# A helical minibinder on the sheet of a VOC domain

The surface covered by the binder was a stretch of β-sheet and its bordering loops on a VOC domain-containing protein from the Bacteroidota/Chlorobiota group. Nonpolar side chains lay among glutamates, a serine and several glycines. Against them sat a helical minibinder of 69 residues, using mainly its first and third helices.

Target sequence: MSVIEQPIVVNNINWFEIPVLNFDRARAFYETLLDVDIKEETSAGFRMGIFPHNGVGGAIIAGEGYEPSEKGAVVYLNGGNDLAERLHRVEHIGGNVLIPKTLISPEVGYFAFFRDTEGNRIALHSLH

Starting binder sequence: QKLSDSELAIYLISDFSIIAYAADRLSKEKLERYLEDRKKELKKVEGMPKAAEVVSSIISFVERKLAAQ

This is the structural model for those sequences.
Amino acid sequence: MSVIEQPIVVNNINWFEIPVLNFDRARAFYETLLDVDIKEETSAGFRMGIFPHNGVGGAIIAGEGYEPSEKGAVVYLNGGNDLAERLHRVEHIGGNVLIPKTLISPEVGYFAFFRDTEGNRIALHSLH
Amino acid sequence: QKLSDSELAIYLISDFSIIAYAADRLSKEKLERYLEDRKKELKKVEGMPKAAEVVSSIISFVERKLAAQ
């Protein structure tokens, strides 16, 4: 065997969906926040924005049954090297910071919470 | 409990979003098998306009991906 066998890392989540009301507004928010291009697909009155990254994938989705909420399950988005860089964009692009960059511990890193343009409560995490 | 057309369409939209993310990482053989299964599913939802539209959209999407290989 030419490659050292490594332990398999199993994610606790395989896919995430963020409900949105105004698809164009939400796409612009998340594209700027995360510095990504979100690809659109449409069908049956639904609009879907597909996040481009490897690993755990996800989408923003507009349509029947996709209702934003300030309560319920929380998606932790990748904050990059330092979540403050992304968090500082939030209020300029239509969101609201709810909990600022907060240290958990040097080993675990930082978190923050924001409300997106749709009313969802979303978190960021970074090591630094 | 039987799902309404709208309820089933929501779950099928989730499938569509996932395959739209994943298709470029699947082999031609796996995409072809997936496509064949979707064509069978289309027959099961013929009486459900929204669900059928979503399944048809998935079929068209996958056919475009296969043609681009």

All structures and binding effects described here were computed rather than measured, and they could be mistaken. Each candidate carried two mutations in the binder and was compared with the reference, the best design up to that point. Because the mutations came in pairs, their individual roles could only be inferred.

## The helical faces and the loop after helix 1

The first candidate combined Ile10→Gln and Val54→Lys. Ile10, in helix 1, had rested on the target's Phe46, Glu64 and Tyr66, while Val54, in helix 3, only grazed the target's Ser43 and Ala44. This variant was predicted to bind far less strongly than the starting design. No reliable binding pose emerged. Both mutations put polar groups in place of hydrocarbon, which may have been costly where water was excluded.

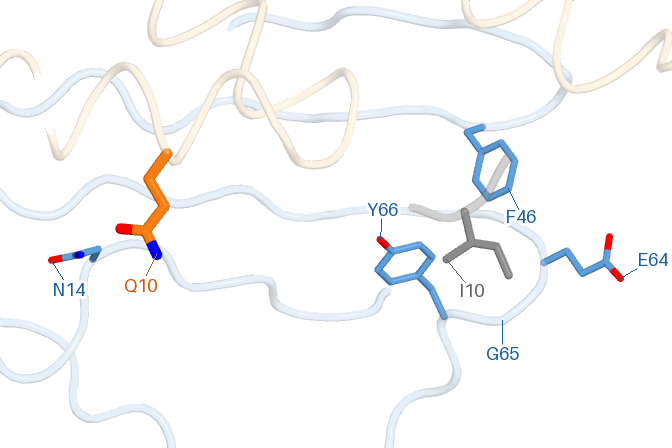
Ile10→Gln laid onto the reference pose near the target's Phe46, Glu64 and Tyr66, with the old side chain gray, the new one orange and target residues blue. These views use one predicted model apiece and draw its polar contacts as dashes; the text follows the consensus of the predictions, so the two can differ.

Tyr21→Ile came with Phe61→Tyr. Tyr21, late in helix 1, had contacted the target's Trp15, Ile50, Phe51, His53 and Gly57 and hydrogen-bonded to the backbone of its His53 and Gly55. Phe61, in helix 3, had leaned on the target's Glu41. Predicted binding after these mutations was much weaker, and the complex could not be modelled with confidence. Isoleucine has neither the ring nor the hydroxyl of tyrosine, a plausible cause, although the added hydroxyl at position 61 might also have interfered.

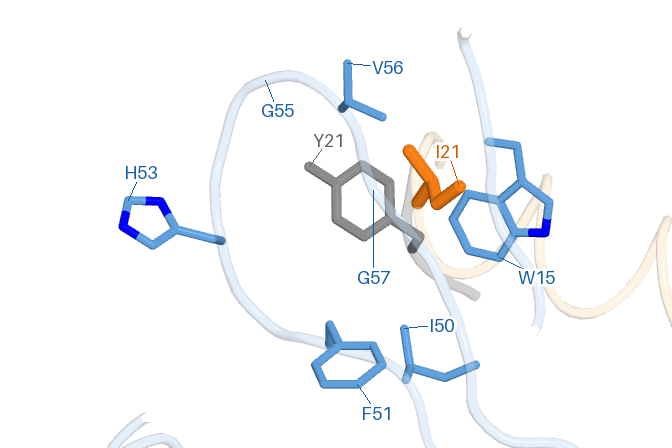
Tyr21→Ile overlaid on the reference pose, among the target's Trp15, Ile50, His53 and Gly55.

Arg25→Tyr and Ser57→Asp followed. From the loop after helix 1, Arg25 had touched and hydrogen-bonded to the target's Asn54, and Ser57 in helix 3 had bonded to the target's Ser43. When the pair was introduced, modelled binding improved, and this candidate became the reference. Tyr25 settled against the target's His53, while Asp57 kept the bond to Ser43 and fitted more closely against it. The binder's Ser14 gained a hydrogen bond to the target's Tyr66, though Tyr21 lost its bond to the His53 backbone. Contact between rings, or a carboxylate accepting a hydroxyl's hydrogen, could have supplied the gain.

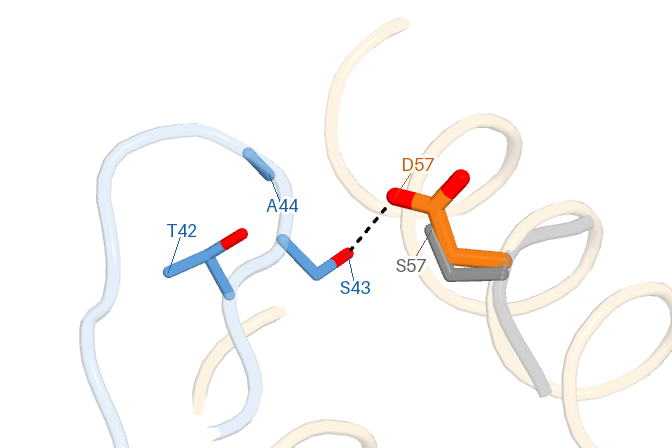
Ser57→Asp beside the target's Thr42, Ser43 and Ala44.

Ile13→Trp and Ile18→Leu both altered helix 1. Ile13 had nestled among the target's Phe46, Met48 and Ile61, and Ile18 had lain on the target's Trp15. The calculation marked a large regression from the reference, with no dependable pose. An indole may have been too bulky for the hollow that isoleucine occupied, but the milder change at position 18 could not be cleared of blame.

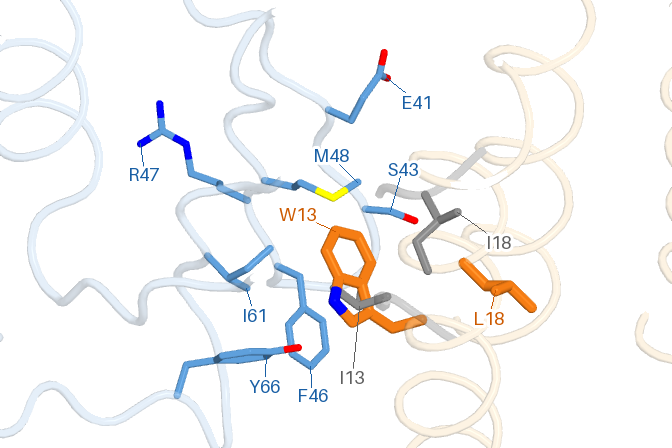
Ile13→Trp and Ile18→Leu, with the target's Phe46, Met48, Ile61 and Tyr66.

Ser6→Thr was paired with Glu53→Asp. Ser6, early in helix 1, had hydrogen-bonded to the target's Glu64 in the starting design. Glu53, in helix 3, had lain against the target's Ala44 and bonded to its backbone. The mutations seemed to diminish predicted affinity. Thr6 touched Glu64 without a hydrogen bond, and Asp53 scarcely reached the target. Being one methylene shorter, aspartate probably left its carboxylate too far from the backbone amide.

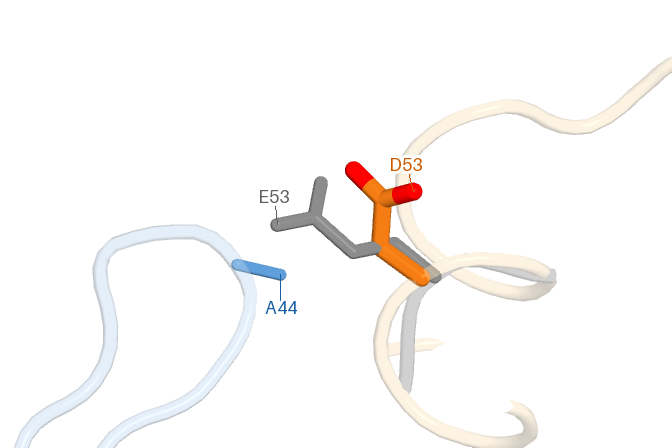
Glu53→Asp next to the target's Ala44.

## The middle of the sheet and its rims

The next candidate carried Ser17→Met and Lys50→Val. Ser17, midway along helix 1, had hovered over the target's Trp15, Met48, Ile50, Ala59 and Ile61. Lys50, in helix 3, had formed a salt bridge with the target's Glu64. For this variant, binding probably deteriorated, according to the prediction. Met17 pressed against all five residues and the target's Glu17, and the binder's Arg64 gained a salt bridge to the target's Glu41, but Val50 merely brushed the target's Ala44. The lost charge pair, or crowding of Glu17 by methionine, may have outweighed the additional contact.

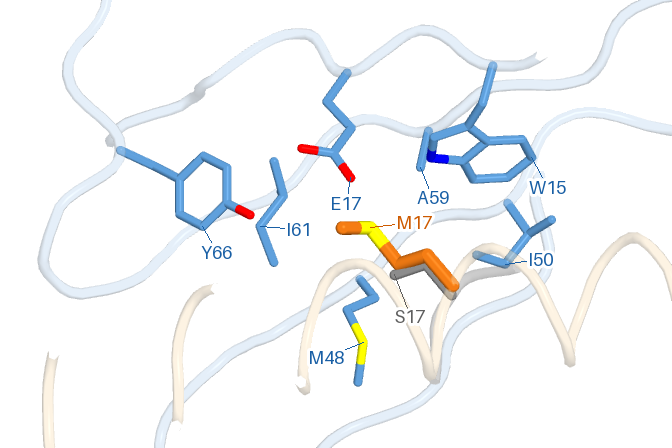
Ser17→Met among the target's Trp15, Glu17, Met48, Ile50, Ala59 and Ile61.

Phe16→Met accompanied Glu53→Pro. Phe16, in helix 1, had covered the target's Glu41, Ser43 and Met48, and Glu53 had held the backbone of the target's Ala44. In the model, the variant appeared to bind less strongly than the reference. Met16 no longer reached Glu41, and Pro53 made only glancing contact. A flexible chain presumably covered the sheet less well than a flat ring, while proline gave up the hydrogen bond and could have strained helix 3.

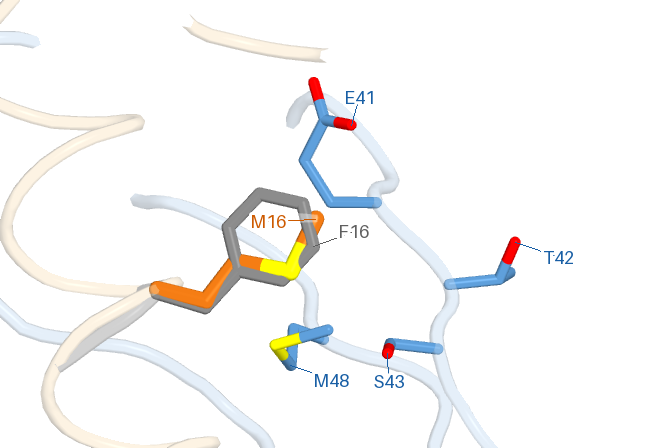
Phe16→Met facing the target's Glu41, Ser43 and Met48.

Phe16→Leu and Asp57→Ala changed two residues that converged on the target's Ser43, the first by lying over it and the second by hydrogen bonding. Computed binding afterwards was far weaker. No trustworthy pose was found. Removing both the aromatic cover and the polar partner may have left this edge of the sheet with little to hold it.

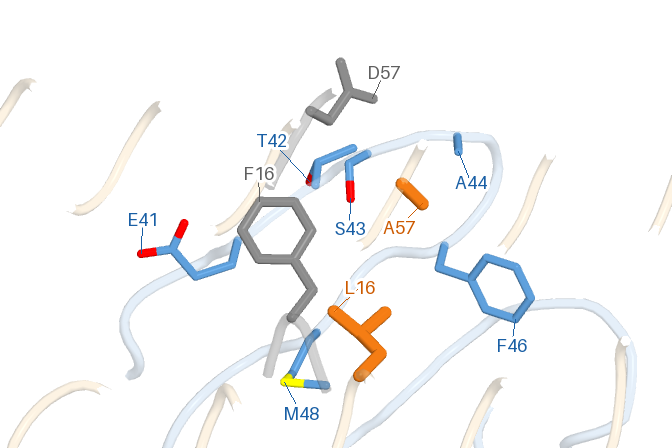
Phe16→Leu and Asp57→Ala near the target's Glu41, Ser43, Ala44 and Met48.

Ile13→Val and Tyr21→Phe each removed a single heavy atom. Ile13 had sat among the target's Phe46, Met48 and Ile61, while Tyr21 had lain by the target's Trp15 and bonded to the Gly55 backbone. With both introduced, predicted binding was weakened. Val13 retained all three neighbours. Phe21 kept its ring contacts and added the target's Pro52, but made no hydrogen bond. The binder's Tyr25 gained a bond to the target's His53, and Ser14 lost its own to Tyr66. The missing hydroxyl was a likely cause, perhaps together with a looser fit at position 13.

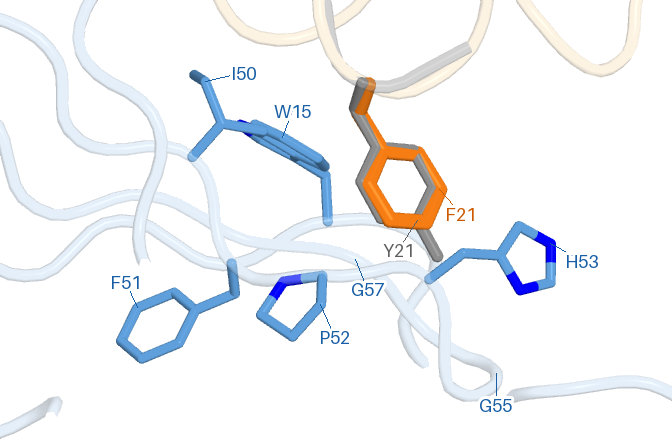
Tyr21→Phe amid the target's Trp15, Ile50, Pro52, His53 and Gly55.

Tyr21→His was tested with Lys50→Ile, replacing the ring that bonded to the target's Gly55 and the lysine paired with the target's Glu64. The predicted result was a step back from the reference. His21 still met the target's Trp15, His53 and Gly57 but lost Ile50 and the backbone bond, and the new isoleucine hardly touched the target. The binder's Ser17 picked up a bond to the target's Glu17 and contact with Met48. These apparently did not make up for a shorter ring and a missing salt bridge.

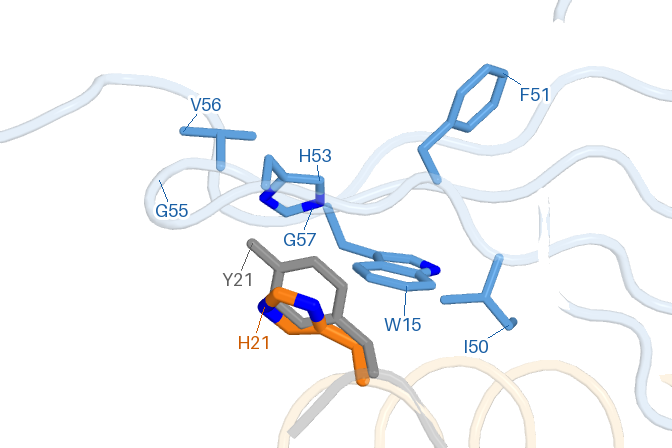
Tyr21→His with the target's Trp15, Ile50, His53, Gly55 and Gly57.

## Around the target's Trp15, His53 and Glu41

Ile18→Lys was combined with Ile58→Met. Ile18 had rested on the target's Trp15, whereas Ile58, in helix 3, had no persistent contact with the target. The pair seemed to enhance predicted affinity, and both were carried into a new reference. Lys18 still lay on Trp15, and Met58 remained clear of the target. The binder's Ile13 and Ser17 gained contact with the target's Ser43 and Met48 respectively, while Ser14 lost its bond to Tyr66. Lysine can lay its methylenes on an indole while offering a positive charge to the ring or to a nearby acid such as the target's Glu17. No salt bridge was seen, however, and Met58 might have helped by adjusting the binder's own core.

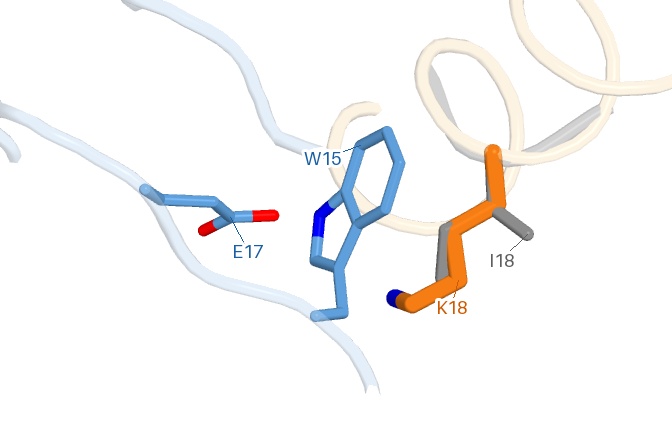
Ile18→Lys beside the target's Trp15 and Glu17.

Tyr21→His then appeared with Phe61→Leu. In this reference, Tyr21 bonded to the backbone of the target's Asn54, Gly55 and Gly57, and Phe61 lay on the target's Glu41. Binding probably worsened for this variant, on the modelled evidence. His21 touched and hydrogen-bonded to the target's His53 but left Trp15 and Ile50, and Leu61 only skimmed Glu41. Other contacts shifted, with the binder's Ala20 leaving Ile50 and forming a backbone bond to the target's Lys39. Histidine seemed unable to span both the nonpolar patch and the loop as tyrosine had.

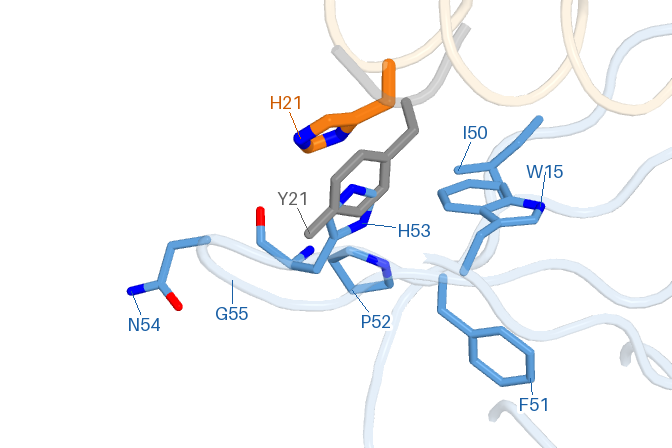
Tyr21→His near the target's Trp15, Ile50, His53 and Asn54.

Lys18→Ile and Tyr25→Arg restored two starting residues, replacing side chains that lay on the target's Trp15 and His53. The variant was expected to bind less strongly than the reference. Ile18 still touched Trp15, and Arg25 hydrogen-bonded to the target's Asn54 and the His53 backbone. The binder's Glu53 regained its bond to the target's Ala44, while Tyr21 lost one to Asn54. This suggested that at least one of Lys18 and Tyr25 was useful, and that extra hydrogen bonds did not guarantee a gain.

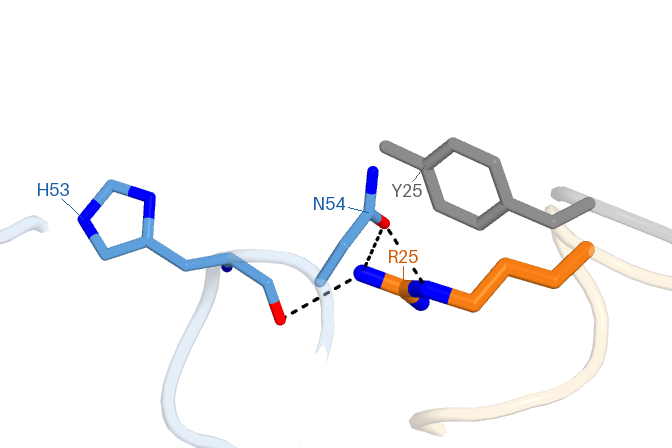
Tyr25→Arg alongside the target's His53 and Asn54.

Phe16→Met and Tyr25→His replaced the rings covering the target's Glu41, Ser43 and Met48 on one side and its His53 on the other. Binding after these mutations was predicted to be much weaker. Met16 touched only Met48, and His25 made no lasting contact. The binder's Tyr21 moved off the target's Trp15 toward Pro52, and Ala20 moved from the target's Ile50 to Glu41. Losing both supports may have allowed helix 1 to slip.

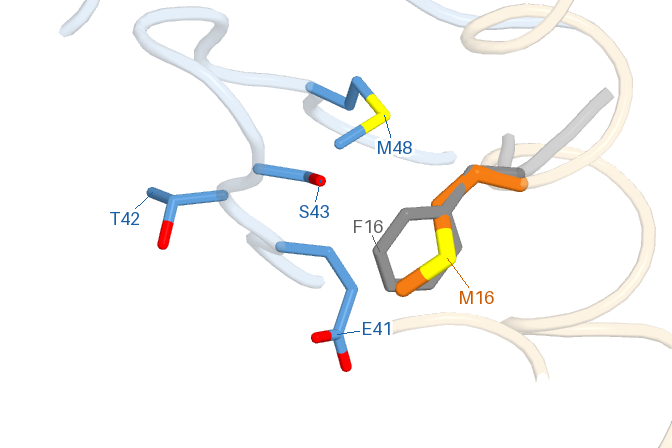
Phe16→Met shown with the target's Glu41, Thr42, Ser43 and Met48.

Lys18→Val and Arg64→Asn removed two positive charges, one lying on the target's Trp15 and the other, in helix 3, paired with the target's Glu41. When they were introduced, computed binding weakened. Val18 stayed on Trp15, but Asn64 had no steady partner, and the binder's Tyr21 lost its bond to the target's Asn54. Long cationic side chains may have suited this acid-bearing surface better than short neutral ones.

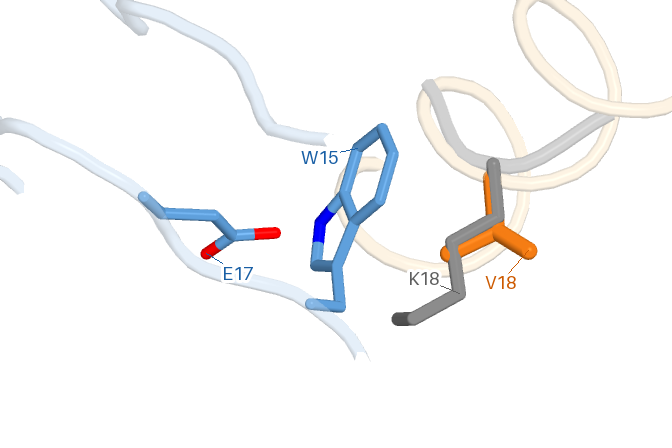
Lys18→Val by the target's Trp15 and Glu17.

Tyr21→Ile was next joined to Asp57→Val. Tyr21 had linked the target's Trp15 and Ile50 to its glycine-rich loop, and Asp57 had bonded to the target's Ser43. The prediction recorded a severe regression, without a credible pose. Neither branched hydrocarbon could form a side-chain hydrogen bond, so the binder probably lost polar anchors at two separate sites.

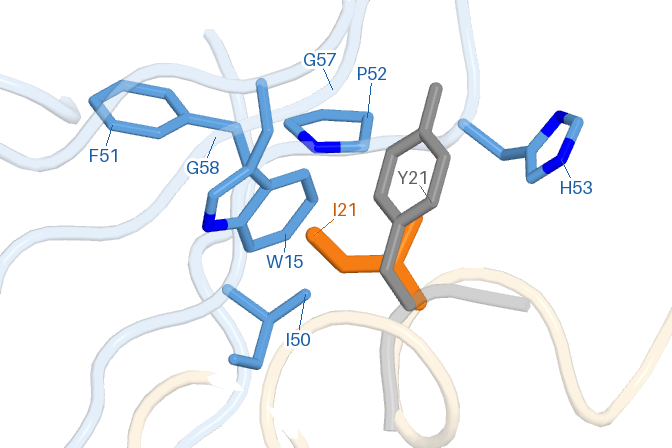
Tyr21→Ile placed on the reference pose near the target's Trp15, Ile50, His53 and Gly57.

Lys18→Ala and Tyr21→Phe trimmed two residues that both lay on the target's Trp15. Together they appeared to reduce predicted affinity sharply. Ala18 barely reached the indole, and Phe21 made broad contact with the target's Trp15 and loop but no hydrogen bonds. The binder's Ile13 and Ser17 lost their contacts with the target's Ser43 and Met48, although Ser17 now met Trp15 and Ser14 bonded to the target's Tyr66. Uncovering the indole may have compounded the loss of the tyrosine hydroxyl.

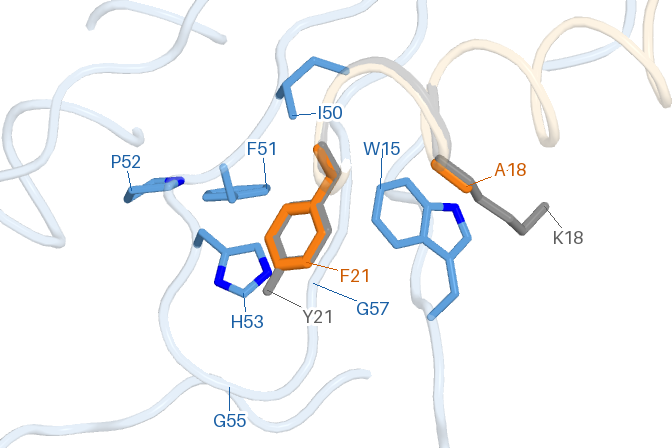
Lys18→Ala and Tyr21→Phe with the target's Trp15, Ile50, Phe51, Pro52 and His53.

## The flank formed by the target's Phe46 and Ser43

Ala9→Leu and Asp15→Glu lengthened two residues of helix 1. Ala9 had only just reached the target's Phe46, and Asp15 had no regular contact with the target. For this variant, modelled binding probably improved, and it became the reference. Leu9 packed against Phe46, while Glu15 lightly touched the target's Met1. The binder's Ile10 shifted from the target's Phe46 and Glu64 to Gly65, Ile13 left Ser43, Ser14 regained its bond to Tyr66, and Ser17 met Trp15. Leucine plausibly buried more of the aromatic ring, though both new residues also suit a helix.

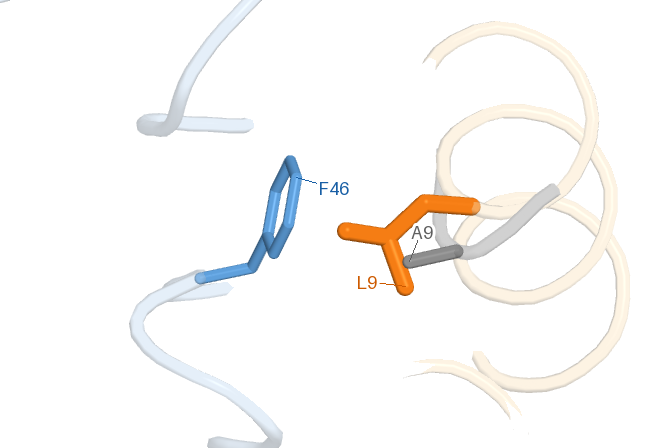
Ala9→Leu next to the target's Phe46.

Arg38→Phe was paired with Asp57→His. Arg38, in helix 2, had no sustained contact with the target, whereas Asp57 bonded to the target's Ser43. The variant was predicted to bind far less strongly than the reference, and its pose remained unresolved. An imidazole may have fitted poorly where serine and aspartate had served. Contacts with the target offered no explanation for any effect at position 38.

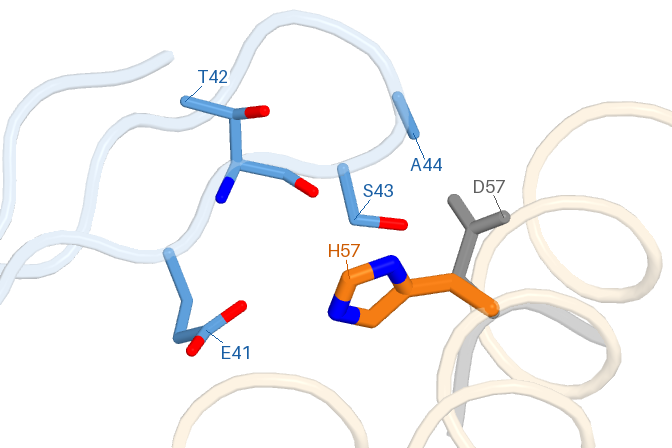
Asp57→His superimposed on the reference pose beside the target's Glu41, Thr42, Ser43 and Ala44.

## The assembled interface

The best design overall carried Ala9→Leu, Asp15→Glu, Ile18→Lys, Arg25→Tyr, Ser57→Asp and Ile58→Met. It was predicted to bind far better than the starting design, with a confidently modelled interface.

Final binder sequence: QKLSDSELLIYLISEFSKIAYAADYLSKEKLERYLEDRKKELKKVEGMPKAAEVVSDMISFVERKLAAQ

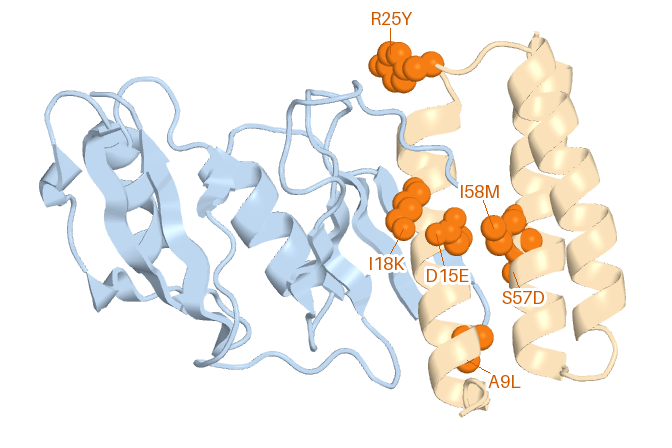
The whole final complex, with the target pale blue, the binder pale orange and side chains that differ from the start as orange spheres.

The predictions favored an interface carried by helix 1. Aliphatic residues at binder positions 9, 10 and 13 covered the target's Phe46, Met48, Ile61 and Tyr66, and Phe16 spread across the target's Glu41, Ser43 and Met48. Binder position 21 appeared to need tyrosine, with its ring against the target's Trp15 and Ile50 and its hydroxyl available to the loop backbone. Lysine at 18 and tyrosine at 25 were the preferred partners for the target's Trp15 and His53, and the small serines at 14 and 17 were retained.

Along helix 3, the predictions favored glutamate at 53 to reach the target's Ala44 backbone, a compact hydrogen-bonding residue at 57 for its Ser43, and phenylalanine at 61 over its Glu41. Positive charges at binder positions 50 and 64 seemed worth keeping, although their salt bridges were not steady features of the final model. With the caution that every mutation had a companion, the changes to avoid were a polar residue at 10, a bulkier or smaller one at 13, loss of the rings at 16 and 25, replacement of Tyr21, and a nonpolar or large residue at 57.